The target is ribonuclease 3 from Alphaproteobacteria.

Target sequence: MKDINKIEDSLKYNFKNRQLLESAITHTSILNKKDDYTYERLEFLGDRVLGLSIANLIYKKFLNESEGELARRIAVLVSGKMLAKIAININLQNYIRVSDNFNFSNGQNYSILSDTMEAIIGAIFLDSNYNEVKNVIQLLWKEYILADEMPPKDSKSALQELAMQLKYEMPLYSNYEKEGPDHSPKFTVEVSIKGINKIQGLGQSKKSAEADAANKLLKIIERNSN

Starting minibinder: HTAEERRAIRGEMIDVMEEQMTELGPRLVRVEEDGDDSPKTLRNVSRKLSLLDRATKVLFEGLRNASDEEVEELRALLKEMRETMAQ

All structures and binding outcomes here are predictions from computer models of the interface, not measurements.

If we make the swaps L28A, L49Q and R64I, does the binder hold onto the target any differently? Its Leu28 sits in helix 1, Leu49 in helix 2 and Arg64 in a loop. The starting design has no reliable docked position, so none has a known partner.

Prediction: Yes, it loses hold. The variant doesn't settle on the target either, leaving no contacts to explain the decline. The starting design remains the current lead.

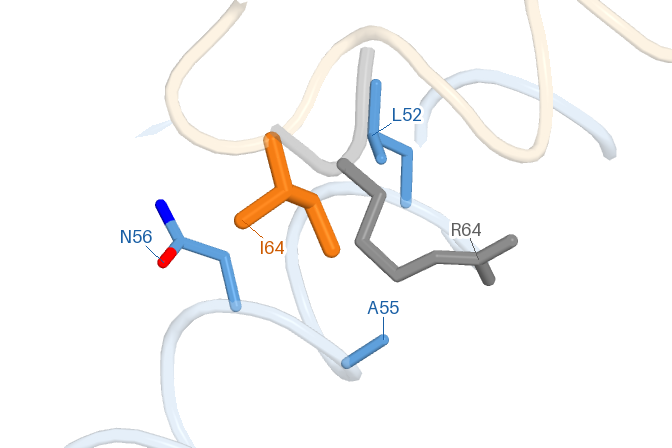
R64I near target Leu52, Ala55 and Asn56, with the old binder overlaid on the new pose; old side chains are gray, new ones orange and target residues blue. In every panel, a dashed line is a polar contact in that particular model; the text follows the consensus of the predictions, so the two can differ.

How would you classify the effect of E33F on predicted affinity: enhancing, neutral or detrimental? Binder Glu33 is in helix 1, with no partner we can assign.

Prediction: Strongly enhancing. The binder now docks convincingly, with Phe33 against the target's Asn17 and Leu20. An oily ring probably suits that leucine much better than a charged carboxylate does. This variant becomes the current lead.

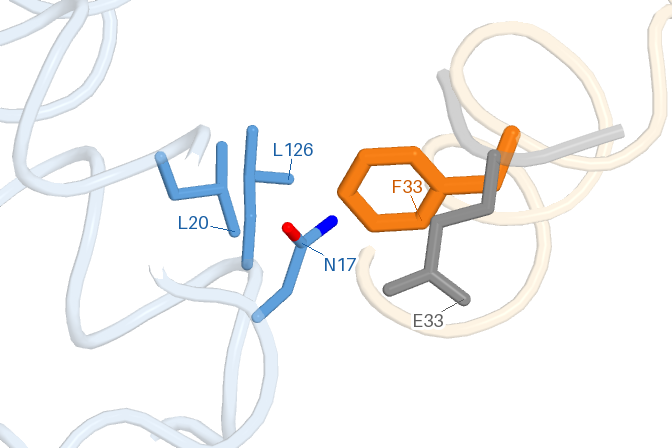
E33F with target Asn17, Leu20 and Leu126.

Can the F33M variant out-bind the current lead in the model? It trades the ring resting on target Asn17 and Leu20 for a flexible chain.

Prediction: No, it ties. Met33 reaches the same residues, suggesting that hydrophobic bulk matters more here than aromaticity. Phe33 stays.

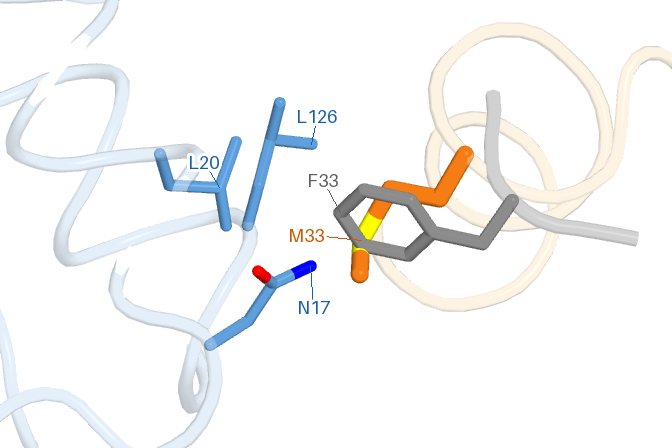
F33M with target Asn17, Leu20 and Leu126.

If you tried M21V, what would you anticipate for binding? Binder Met21, in helix 1, nestles among the target's Arg48, Val49, Leu52, Phe125 and Tyr130.

Prediction: A steep decline. The binder no longer finds a dependable position. Short, branched valine probably cannot fill the space that methionine threads into, so we keep Met21.

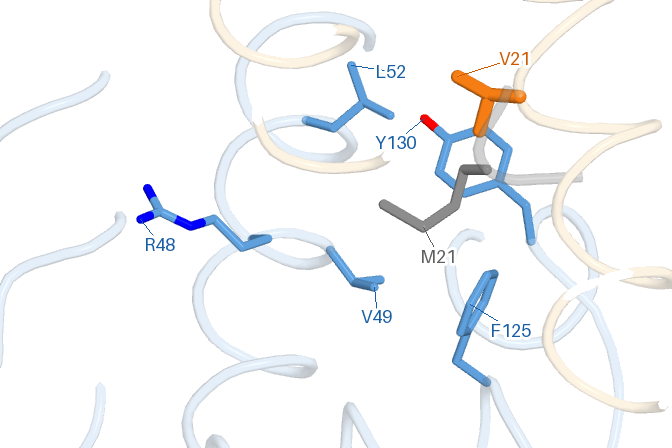
M21V with target Arg48, Val49, Leu52, Phe125 and Tyr130.

Suppose the current lead acquires F33S: which way does binding move? This puts a small polar group where the ring meets target Asn17 and Leu20.

Prediction: Downward, most likely. Ser33 makes no lasting contact with the target. Phenylalanine and methionine both fare better than serine or glutamate, so the position seems to call for a large nonpolar side chain. Phe33 stays.

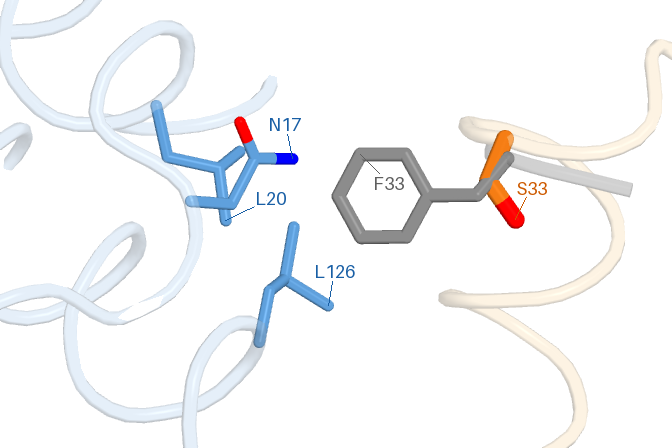
F33S with target Asn17, Leu20 and Leu126.

Does R7E strengthen the computed binding? Binder Arg7, early in helix 1, hydrogen-bonds to the backbone of target Tyr59, Phe62 and Glu65, and leans on Tyr59 and Leu63.

Prediction: No, binding gets much weaker, and the docking becomes uncertain. Arginine can donate hydrogen bonds to several backbone carbonyls at once. Glutamate cannot, and its negative charge would likely be repelled by those oxygens. Arg7 is retained.

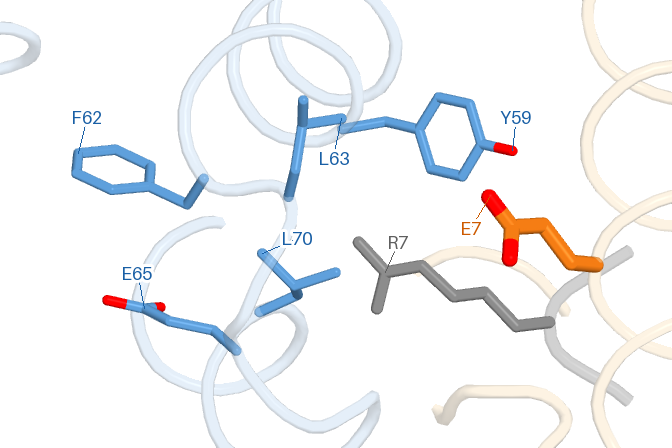
R7E with target Tyr59, Phe62, Leu63, Glu65 and Leu70.

With M21L swapped in, does the binder's grip change? Leucine is close in size to the methionine lying among target Arg48, Val49, Leu52, Phe125 and Tyr130.

Prediction: Yes, it loosens, though less than with valine. Again no trustworthy pose emerges. Both replacements are hydrophobic but branched, which suggests the site depends on methionine's slender, flexible reach. Met21 stays.

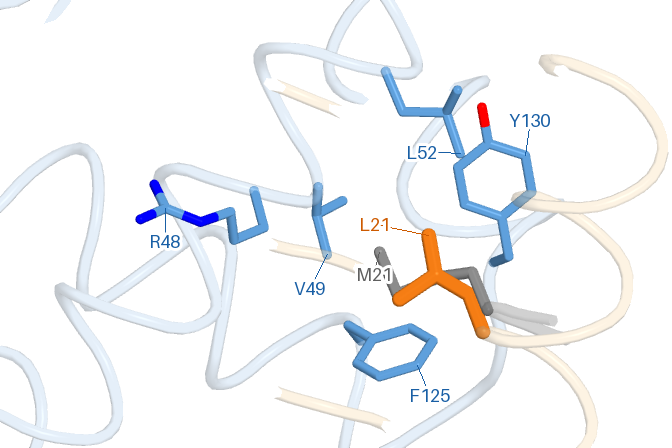
M21L with target Arg48, Val49, Leu52, Phe125 and Tyr130.

Is G25Q enhancing, neutral or detrimental for modelled affinity? Binder Gly25, a helical turn beyond Met21, only grazes target Phe125.

Prediction: Enhancing, by a wide margin. Gln25 hydrogen-bonds to the target backbone at Phe125, Leu126 and Ser128, and lies against Phe125 and Asn129. Its amide appears to span a gap and satisfy exposed backbone groups where a target helix ends. Replacing glycine may also steady the binder's own helix. This variant is the new current lead.

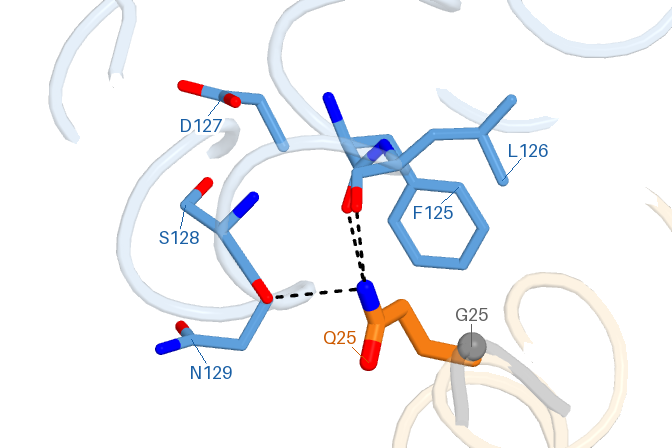
G25Q with target Phe125, Leu126, Asp127, Ser128 and Asn129.

Can a variant combining R10Y, V45I and L63I out-bind the current lead in the model? Binder Arg10, in helix 1, touches target Tyr59 and forms a salt bridge with Glu67. The binder's loop residue Leu63 also meets Glu67, while its Val45, in helix 2, has no consistent partner.

Prediction: Yes, it can. Tyr10 gives up the salt bridge and sits against target Glu67 and Leu70. Ile63 still meets Glu67, and Ile45 stays off the interface. Elsewhere, binder Arg7 adds a hydrogen bond to the backbone of target Leu63, binder Leu59 picks up Ala55, and binder Phe60 shifts from Ala55 to Val78. Snugger packing may explain the gain, but no single swap can be credited. All three enter the current lead.

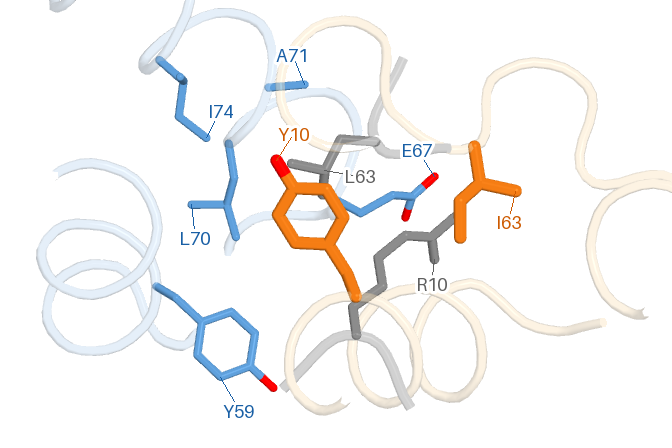
R10Y and L63I with target Tyr59, Glu67, Leu70, Ala71 and Ile74.

What would you expect from trying D53R? Binder Asp53, in helix 2, forms a salt bridge with target Arg48.

Prediction: A decline in binding. Arg53 still touches Arg48, but now positive charge faces positive charge. Binder Tyr10 also loses target Leu70, and binder Leu59 loses Ala55. Turning attraction into repulsion is the likely cause, and Asp53 stays.

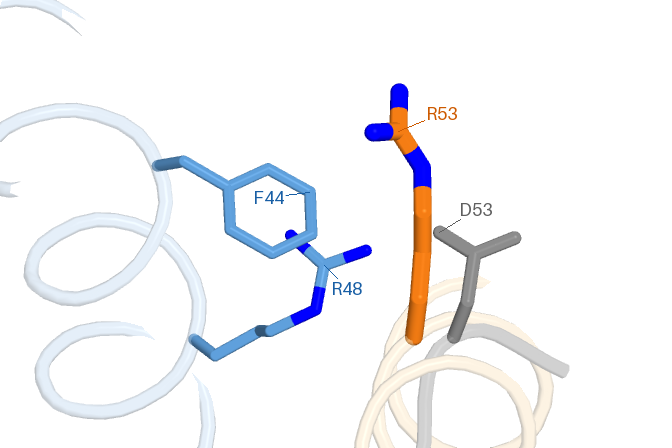
D53R with target Phe44 and Arg48.

If the current lead picks up R6S, R7K and Y10F, where does binding go? All are in helix 1. Arg6 forms a salt bridge with target Glu67, and Tyr10 rests on Glu67 and Leu70. Arg7 lies against target Tyr59 and Leu63, bonding to their backbone and that of Phe62 and Glu65.

Prediction: Most likely down. Ser6 just brushes Glu67, and Lys7 keeps hydrogen bonds only to target Leu63 and Glu65. Phe10 actually broadens its packing to include Tyr59 and Ile74. The lost polar contacts may outweigh that, though the effects can't be separated. None of these swaps is kept.

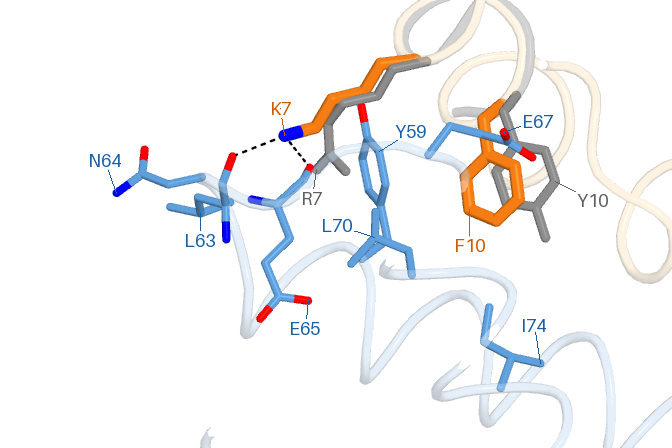
R7K and Y10F near target Tyr59, Leu63, Asn64, Glu65, Glu67, Leu70 and Ile74, with the old binder overlaid on the new pose.

Does G62H strengthen the binder's predicted hold on the target? Its Gly62 lies in the loop after helix 2, lightly touching target Glu67 and Ala71.

Prediction: No, binding weakens sharply. His62 finds no stable partner. Binder Tyr10 loses target Leu70, binder Leu59 loses Ala55, and binder Phe60 slips from Val78 back to Ala55. The loop may need glycine's small size or its unusual backbone angles to seat its neighbours. Gly62 stays.

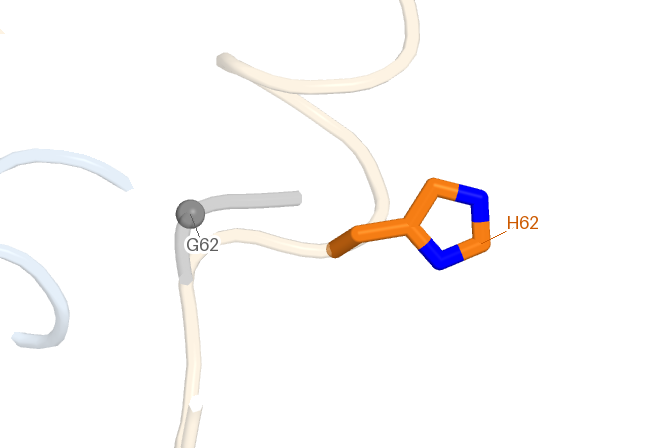
G62H, with the old binder overlaid on the new pose and no target residue close enough to draw.

If we swap in I14V, is the hold on the target any different? Binder Ile14, in helix 1, contacts target Ala55, Asn56 and Tyr59.

Prediction: Not really; about the same as before. Val14 keeps only Asn56, and a few contacts elsewhere fade. However, binder Tyr10 now reaches target Ala55 and Tyr59 and hydrogen-bonds to the Ala55 backbone, perhaps compensating for the smaller side chain. The current lead keeps Ile14.

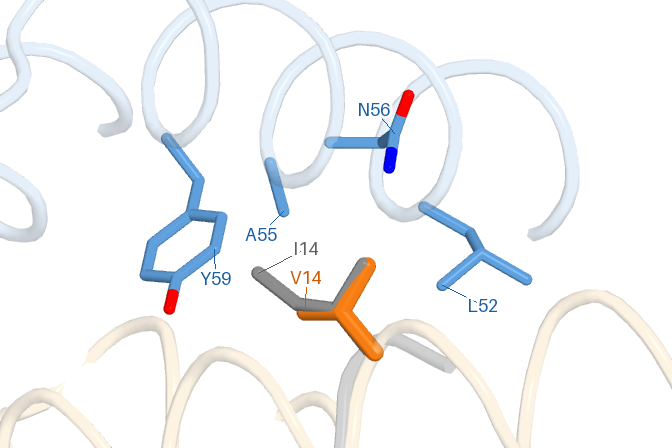
I14V with target Leu52, Ala55, Asn56 and Tyr59.

Would you class L28I as enhancing, neutral or detrimental? Binder Leu28, in helix 1, sits against target Leu45 and Leu126.

Prediction: Neutral for affinity. Ile28 touches the same leucines, so this greasy patch seems to accept either shape. Leu28 stays.

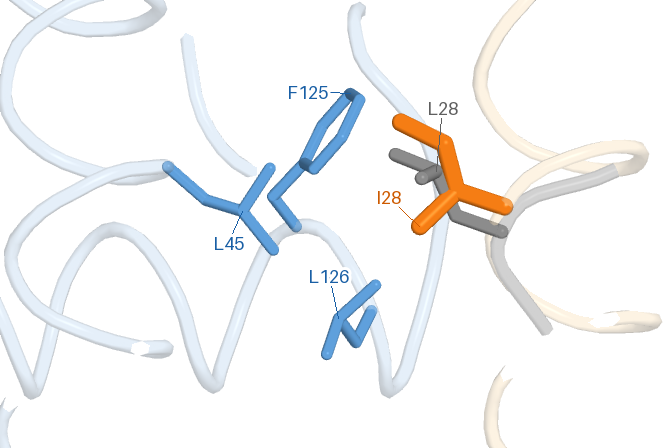
L28I with target Leu45, Phe125 and Leu126.

Is the variant with E18M, L59V and F60I predicted to out-bind the current lead? Binder Glu18, in helix 1, touches target Leu52, hydrogen-bonds to Asn56 and Tyr130, and pairs with Lys134. In helix 2, Leu59 contacts target Leu52 and Ala55, while Phe60 covers Gly51, Ile74 and Val78.

Prediction: No, it falls far short. Met18 preserves the packing but loses the hydrogen bonds and salt bridge. Val59 moves to target Tyr59, Ile60 misses Val78, and binder Asp53 ends up near the like-charged target Asp47. Lost polar pairing and thinner packing could both contribute. The current lead is unchanged.

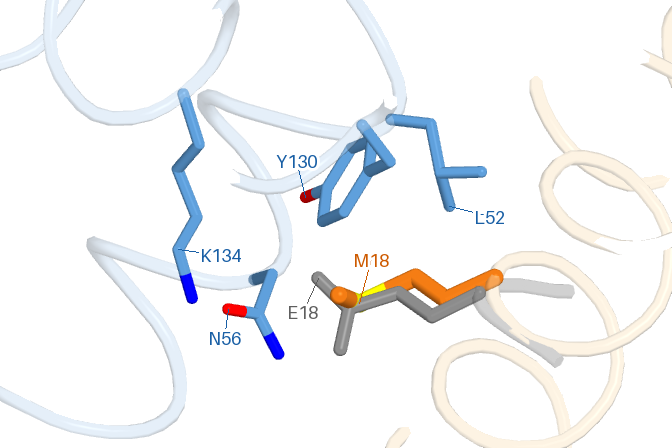
E18M with target Leu52, Asn56, Tyr130 and Lys134.

What would you anticipate from F60I alone? The binder's ring here spans target Gly51, Ile74 and Val78.

Prediction: A decline in binding, milder than with the triple swap. Ile60 only skims Ile74. Binder Tyr10 loses target Leu70, and binder Lys57 comes near the similarly positive Arg48. A broad ring probably fills the space over Gly51 better than isoleucine can. The gap between these variants suggests that E18M, L59V or both add a cost of their own. Phe60 stays.

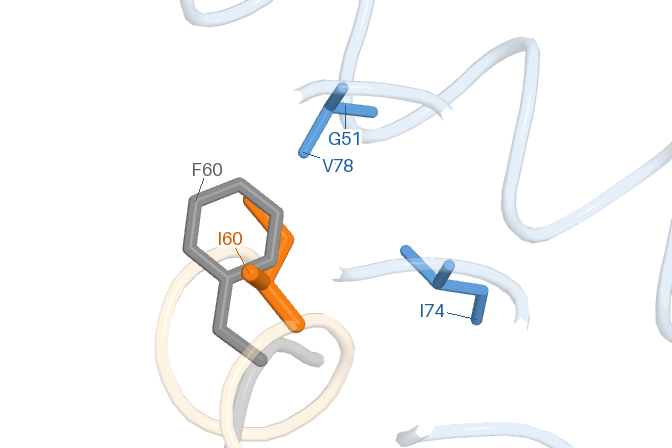
F60I with target Gly51, Ile74 and Val78.

The best design overall carries R10Y, G25Q, E33F, V45I and L63I. It docks confidently in the model and is predicted to bind far better than the start.

Final sequence: HTAEERRAIYGEMIDVMEEQMTELQPRLVRVEFDGDDSPKTLRNISRKLSLLDRATKVLFEGIRNASDEEVEELRALLKEMRETMAQ

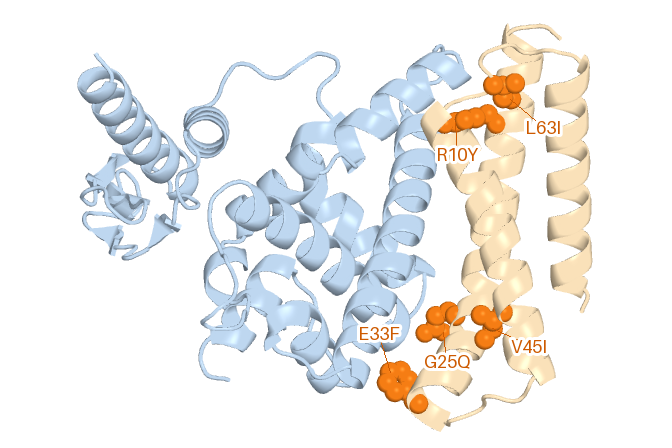
The final complex, with the target pale blue, the binder pale orange and side chains that differ from the start as orange spheres.

So what does this target want? The predictions favor a hydrophobic core spread over two binder helices: unbranched Met21 reaching toward target Val49, Leu52 and Phe125, and a broad Phe60 over Gly51, Ile74 and Val78. Other binder positions are more forgiving, with phenylalanine or methionine at 33, leucine or isoleucine at 28, and isoleucine or valine at 14.

Around that core, they favor long side chains that hydrogen-bond to the target's backbone, namely Arg7 and Gln25, plus an acidic Asp53 facing target Arg48. Binder Arg6 and Tyr10 by target Glu67, and binder Glu18 by target Lys134, also look useful, though each was changed only alongside other swaps.

The modelled results argue against branched replacements at binder position 21, small polar or acidic residues at 33, shrinking the ring at 60, reversing the charge at 7 or 53, and putting a bulky residue in place of Gly62.